# Shaping a minibinder's interface with RimI

The ribosomal protein S18 acetylase RimI from Marinococcus posed a mixed chemical problem. Its binding site combined aromatic and aliphatic side chains with charged ones, so a partner had to cover greasy surface without stranding charges away from water.

Target sequence: MIRLVQEEDYEAVRRVAELTWEHTYKNLIPARTREAFIDAAYSKKMFDVKRGESIFLAAVTESVLIGYINVLQQEEAELAALYVLPEYQRAGWGQKLFDAGMEYISAEKKTVTVYVEEGNTRAEAFYEKQGFRETERFTEMFMATPLKTIKMERGLPR

The starting binder, 66 residues in three helices: SFLRAVRKLVKEAKKYYSPEDYKELLENMKDRFLDIVENGDDLSPPGRAVVRRAAESLEEFFEENQ

Here is the predicted structure of the unmutated complex.
């Protein structure tokens, strides 16, 4: 099922983030560095802020939280995170999280945006299937490191 | 990439945290990254460079948003 993230979900959400990051970075970034980042990004304070200030939904199956979506709403909507545990991927949970997230967006928003790293073809293909289209491609410098990004947008029904 | 994730975290924290909490988050994460660079186990030269760049990026971003 898909439901709002609750206060008691903190450890489960943090674990999904940790396992997703381990899967992605285990051969690139040291474990201690990943832990330091997770401590900051998935602190209790950040978790509480996301629950109070954003659309924050969990996917739960067999009483286990296995994924989540976070959507920010300012001028327009931005899909900030969509994660599903690797062993539950390709079983429609990403789609269910996405559809539920879109239903929560305020009626006055006309578009939703997602930013995808250039070369992440799996993520790009997923969002294309959801009706997103590339609208911009740009490079941001973070220190001397270029971060190549694809901006993708989708219209929202009225 | 790891640096992209760090940059995203900094932007989110700036948006939601008080100035004092934002400053504390950046300094704490920078200090932990520098400690890992100096005392990290099994840190390859490329891995060390990435973590050091992340720590430097945090310092620059903090200074720009003072």
């Amino acid at each position: 099922m898909i439901r709002l993230v609750q206060e008691e979900d903190y450890e489960a959400v943090r674990r999904v983030a940790e396992l997703t990051w381990e899967h992605t970075y285990k051969n690139l970034i040291p474990a201690r560095t990943r832990e330091a980042f997770i401590d900051a990004a998935y602190s209790k304070k950040m978790f509480d802020v996301k629950r109070g200030e954003s659309i924050f939904l969990a996917a739960v199956t067999e009483s286990v939280l296995i994924g989540y979506i976070n959507v920010l709403q300012q001028e327009e909507a931005e899909l900030a995170a969509l994660y599903v545990l690797p062993e539950y991927q390709r079983a429609g949970w990403g789609q269910k999280l996405f559809d539920a997230g879109m239903e929560y967006i305020s009626a006055e928003k006309k578009t939703v945006t997602v930013y995808v790293e250039e070369g992440n073809t799996r993520a790009e293909a997923f969002y294309e299937k959801q009706g997103f289209r590339e609208t911009e491609r740009f490079t941001e410098m973070f220190m001397a490191t270029p971060l190549k990004t694809i901006k993708m947008e989708r219209g929202l029904p009225r | 990439s790891f640096l992209r994730a760090v940059r995203k975290l900094v932007k989110e924290a700036k948006k939601y945290y008080s100035p004092e909490d934002y400053k504390e988050l950046l300094e704490n994460m920078k200090d932990r990254f520098l400690d890992i660079v100096e005392n990290g186990d099994d840190l390859s030269p490329p891995g060390r460079a990435v973590v050091r760049r992340a720590a430097e990026s945090l310092e620059e971003f903090f200074e720009e948003n003072q």

All structures and outcomes here were computed rather than measured, and may be mistaken. Each round mutated the running best and was judged against it.

## The N-terminus and the first two helices

Round 1 combined S1G, D21E and F33Y. Should these be adopted, the prediction ran, the target would be held about equally tightly. Binder E21 preserved the salt bridge to target K45. Y33 added a hydrogen bond to the backbone of target T33, while position 1 lost one to target Y25, perhaps an even trade. The starting design stayed.

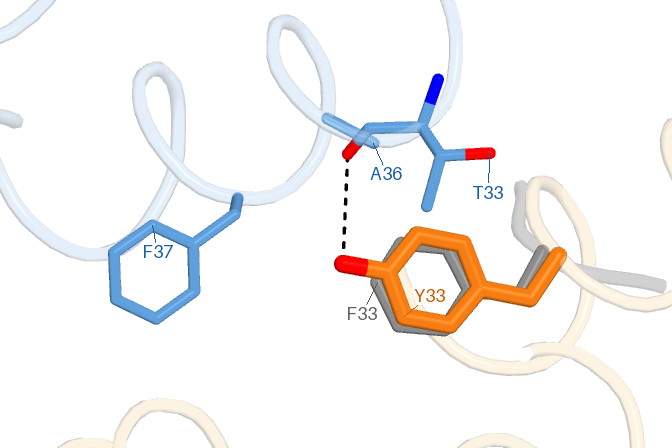
F33Y beside target T33, A36 and F37, with the old side chain gray, the new one orange and target residues blue. In every panel, a dashed line is a polar contact in that particular model; only those that persist from model to model count as bonds in the text.

The short version for round 2, with S1G, Y17L and E60S: likely far better binding. Binder L17 gave up tyrosine's hydrogen bond to target S43 but still touched M46, and S60 let go of target M143. The binder shifted, its G1 backbone bonding to target T149 and its F2 reaching target F142 and L147. Reseating may explain the gain, though no single mutation could be credited. All three were carried forward.

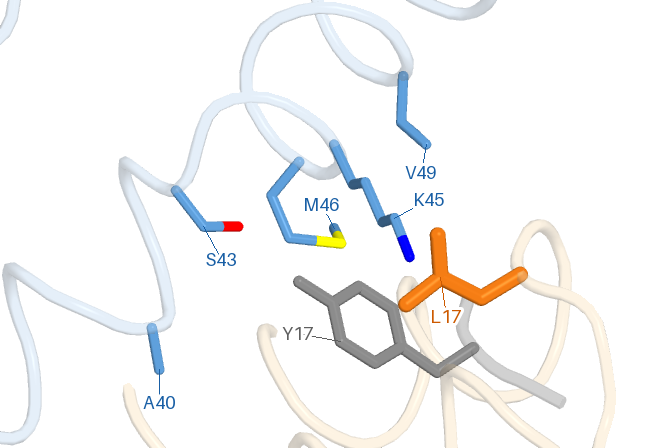
Y17L near target S43, K45 and M46.

In round 3, the Y16W and L17Q variant was a worse predicted binder than the running best. Binder W16 exchanged target E53 for K50 and L72, while Q17 set a polar amide against greasy target M46. The pose moved and undid the new G1 and F2 contacts, a plausible cost. Both mutations were dropped.

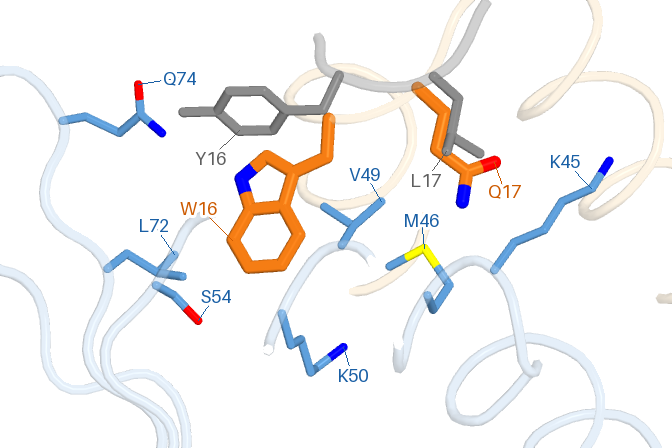
Y16W and L17Q near target M46, V49, K50 and L72, with the old binder laid onto the new pose.

Round 4 tried R4Y and R32H. With these adopted, the target was expected to be held far more weakly. Binder Y4 left target Y115 for E117, L147 and T149 as the pose shifted. H32, shorter and mostly neutral, lost the salt bridge to target D39. Either change could have been responsible, and neither was kept.

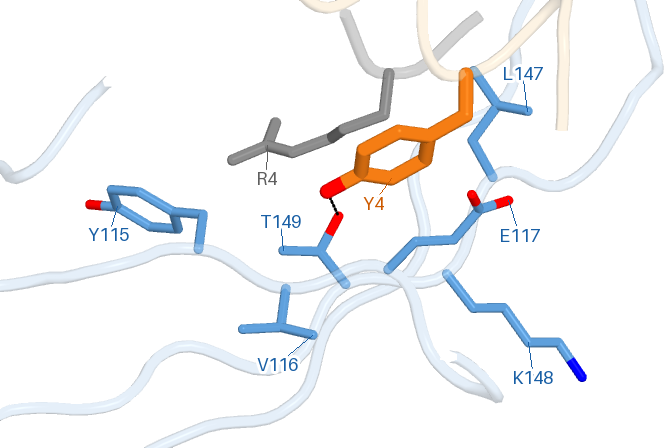
R4Y near target Y115, E117, L147 and T149, with the old binder laid onto the new pose.

## Helix 1 and the target's aromatic cluster

For round 5's F2W, V6M and Y16R, the short version was likely much worse binding. Binder F2 had nestled among target W21, Y25, I29, T33, F37, F142 and L147. W2 retained only Y25 and I29, suggesting that the larger ring did not fit. In the altered pose, M6 reached target F142 and R16 hydrogen-bonded to target S54 and N70, apparently without compensating.

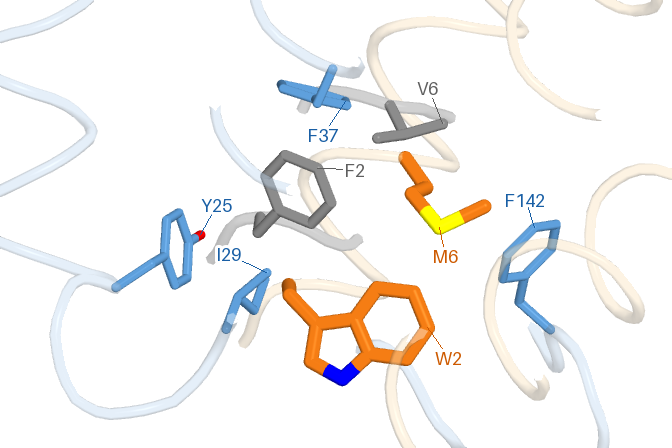
F2W and V6M near target Y25, I29, F37 and F142, with the old binder laid onto the new pose.

Round 6 paired F2W with R7L, giving a far worse modelled binder than the running best. It could not be placed reliably, so its contacts were unknown. Leucine could not replace binder R7's salt bridge to target E140, but tryptophan was the suspect shared with the previous round. Both rounds' mutations were discarded.

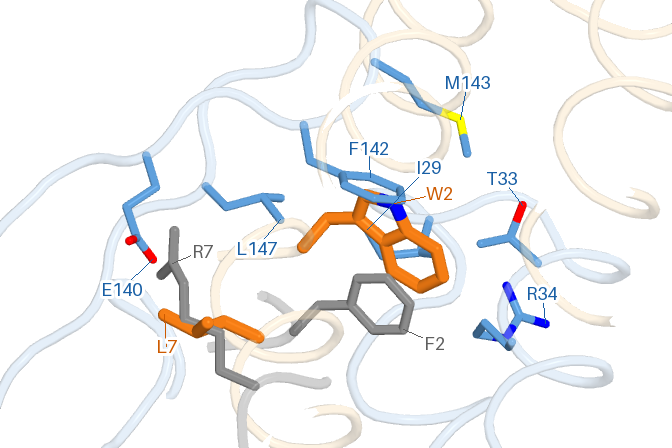
F2W and R7L near target I29, T33, E140 and F142, with the variant laid onto the earlier pose.

Had round 7's R7K, K8R and V37A been adopted, the predicted grip would have been about the same. Swapping the binder's basic residues preserved their salt bridges to target E140 and E78. R8 added a hydrogen bond to the backbone of target A80, while the small A37 only grazed target M143, possibly offsetting it. The running best stood.

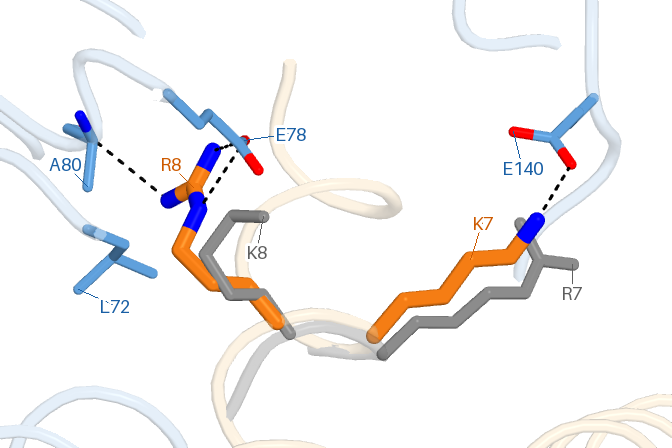
K8R and R7K with target L72, E78, A80 and E140.

Round 8 brought G1Y, N39Q and D42L. In short: likely far worse binding. No trustworthy arrangement of the complex emerged. Binder N39 and D42 had scarcely engaged the target, whereas G1 had bonded to target T149, so crowding at the N-terminus was a reasonable guess. Nothing was retained.

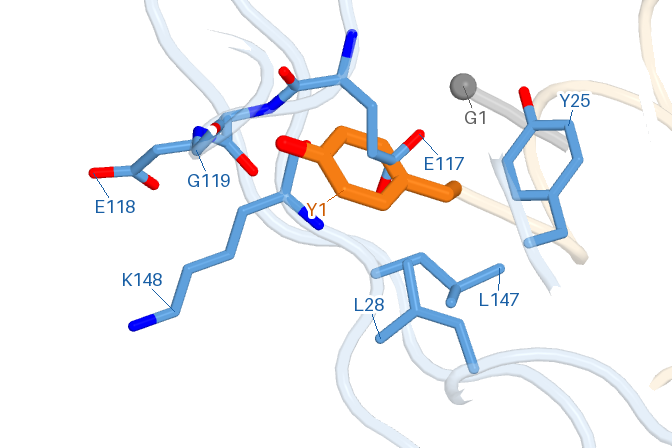
G1Y near target Y25, E117 and L147, with the variant laid onto the earlier pose.

Round 9's variant, F2A, R4V and E12N, was computed to bind about as well as the running best, which stayed. Binder A2 still touched target W21 and Y25, and its backbone bonded to the latter. V4 lay against target Y115 and F138, and N12 kept the hydrogen bond to target Q74. In this company, position 2 seemed able to shrink.

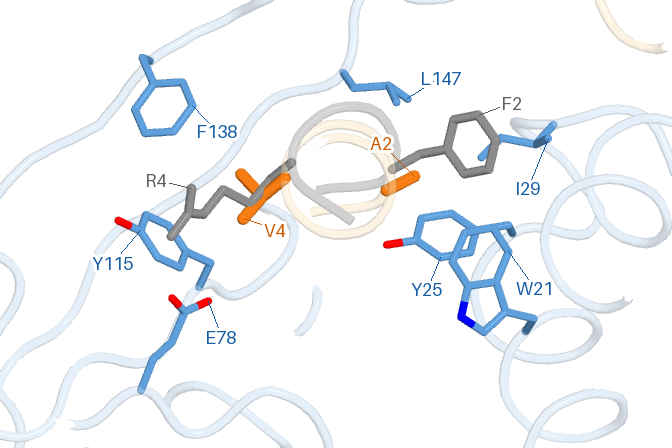
F2A and R4V with target W21, Y25, Y115 and F138.

## Helices 2 and 3

Round 10 introduced F33T and L58Y. Should they be adopted, a far weaker hold was predicted. Binder F33 had spanned target T33, A36 and F142, but the threonine merely brushed target M143. Y58 touched target F142, as leucine had. Losing the spanning ring was a plausible cause, although the tyrosine could not be cleared. Both were set aside.

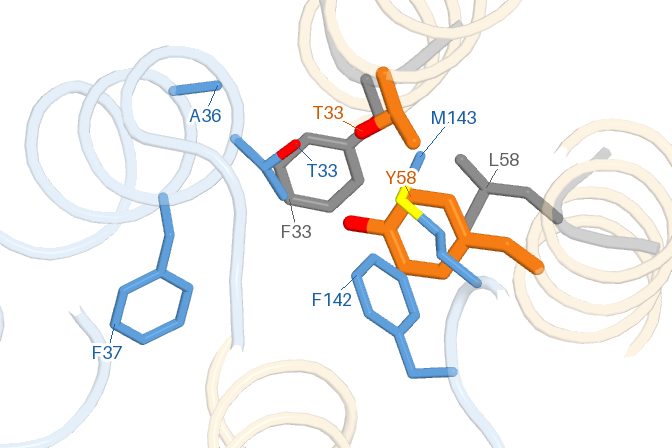
F33T and L58Y with target T33, A36, F142 and M143.

The short version for round 11, with E12Q, M29L and I36V: likely better binding. Binder Q12 kept the hydrogen bond to target Q74 while shedding a negative charge, which may have suited a region containing target E78. L29 moved from target F37 to A36, and V36 traded target T33 for P30 and M143. The three entered the running best together.

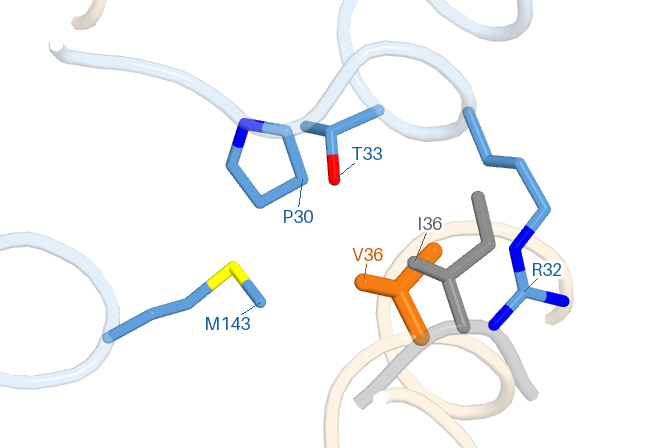
I36V among target P30, R32, T33 and M143.

In round 12, the K30R, G40Q and E56N variant was predicted to be about as good a binder as the running best. None of the new side chains held a lasting target contact, and the old ones had made next to none, which fitted the outcome. They were not kept.

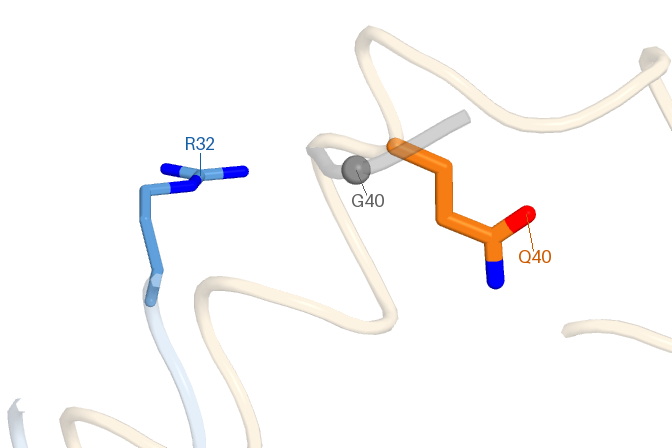
G40Q near target R32.

## The target's strands and charged rim

Round 13 tested K8R and S57I. With these adopted, the target was expected to be held more tightly, and both were carried forward. Binder R8 kept the salt bridge to target E78 and extended to A80. I57 made no stable contact, though binder V50 now met target I29 and L147. Since K8R had also appeared in the neutral seventh round, any benefit seemed to depend on context.

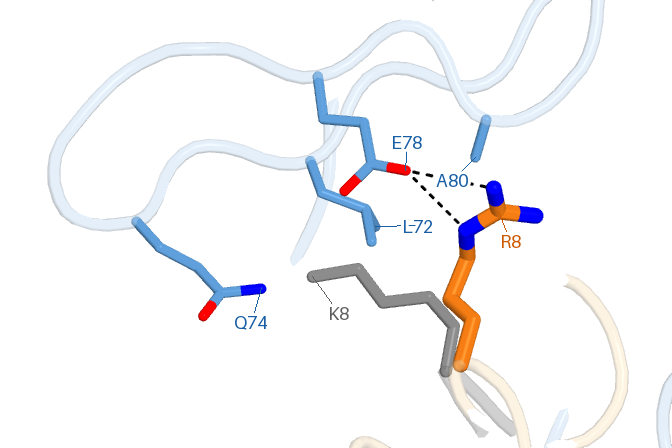
K8R with target L72, Q74, E78 and A80.

Round 14 made R8E, R32Y and L43R. In brief: likely far worse binding. Binder E8 faced target E78 with a like charge, Y32 lost the salt bridge to target D39, and R43 abandoned leucine's packing against target P30. Each change removed a chemical match, so the blame could not be divided. All were dropped.

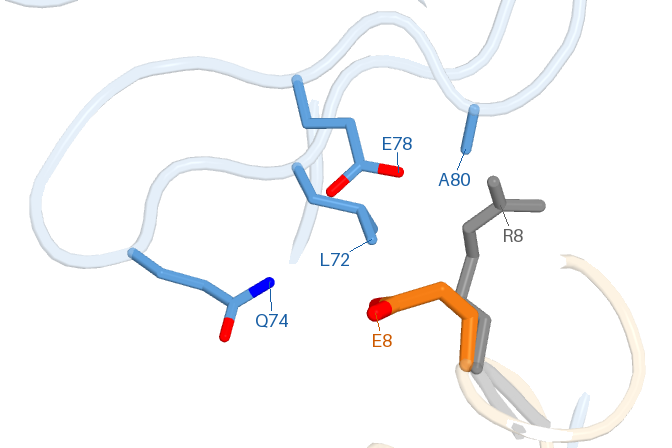
R8E with target L72, Q74, E78 and A80.

Round 15's E56N and N65V variant was a better predicted binder than the running best, and replaced it. Neither new residue steadily touched the target. Binder position 56 lost its contact with target F142, and R7 lost its salt bridge to target E140. The contacts did not explain the gain.

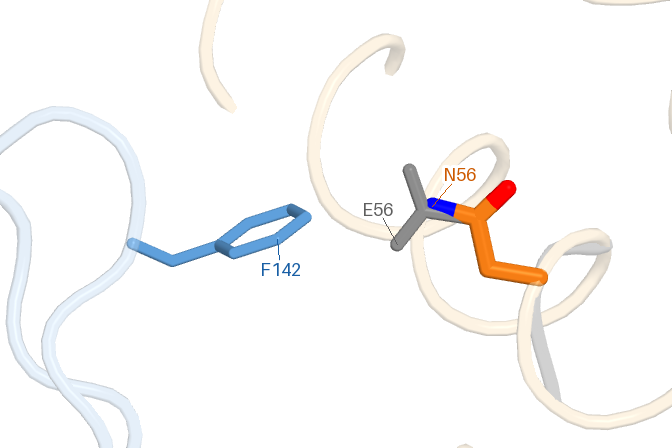
E56N near target F142.

## Helix 1 from end to end

Had round 16's G1K, Q12I and Y16N been adopted, the modelled hold would have been far weaker. Binder K1 lay against target E117, and neighbouring F2 lost its backbone bond to target Y25. I12 could not hydrogen-bond to target Q74, and the shorter N16 no longer reached target E53. Any of these might have mattered, and the running best remained.

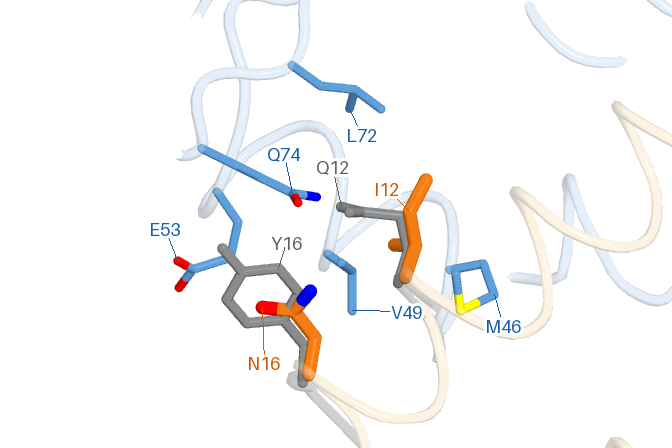
Q12I and Y16N with target M46, V49, E53, L72 and Q74.

The short version for round 17, with R8L, Q12I and A13L: likely much worse binding. Binder I12 and L13 both rested against target M46, but position 8's salt bridge to target E78 and position 12's hydrogen bond to target Q74 vanished. Extra grease apparently could not replace them, even with binder R4 now pairing with E78. The set was rejected.

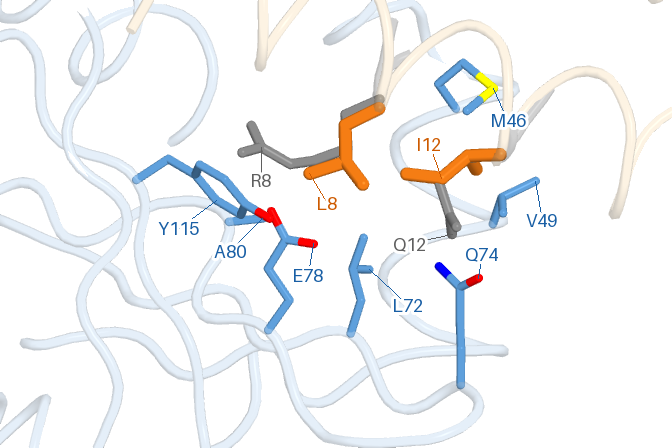
R8L and Q12I with target M46, L72, Q74 and E78.

## The whole interface

The best design overall came from round 15 and was predicted to bind far better than the start. It carried S1G, K8R, E12Q, Y17L, M29L, I36V, E56N, S57I, E60S and N65V.

Final sequence: GFLRAVRRLVKQAKKYLSPEDYKELLENLKDRFLDVVENGDDLSPPGRAVVRRAANILESFFEEVQ

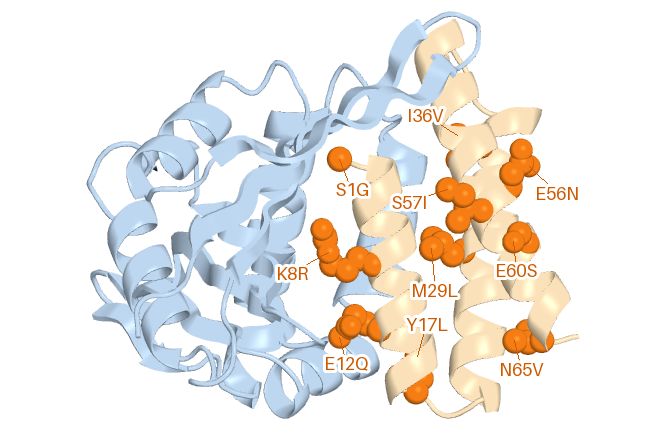
The final complex, with the target pale blue, the binder pale orange and side chains that differ from the start as orange spheres.

The predictions favored a hydrophobic core, with binder F2, A5, V6 and L9 covering the surface around target W21 and F37. Around it, they favored an aromatic residue at binder position 33 against target T33 and A36, tyrosine at 16 against target V49 and E53, and leucines at 17 and 43 against target M46 and P30.

They also favored matched polar partners: a positive charge at binder position 8 for target E78, arginine at 32 for target D39, an acid at 21 for target K45, and a hydrogen-bonding side chain at 12 for target Q74.

Because mutations came in groups, the warnings remained inferences. The predictions argued against bulky residues at binder position 1, tryptophan at 2, acid or leucine at 8, isoleucine at 12, and losing the charge at 32 or the ring at 33.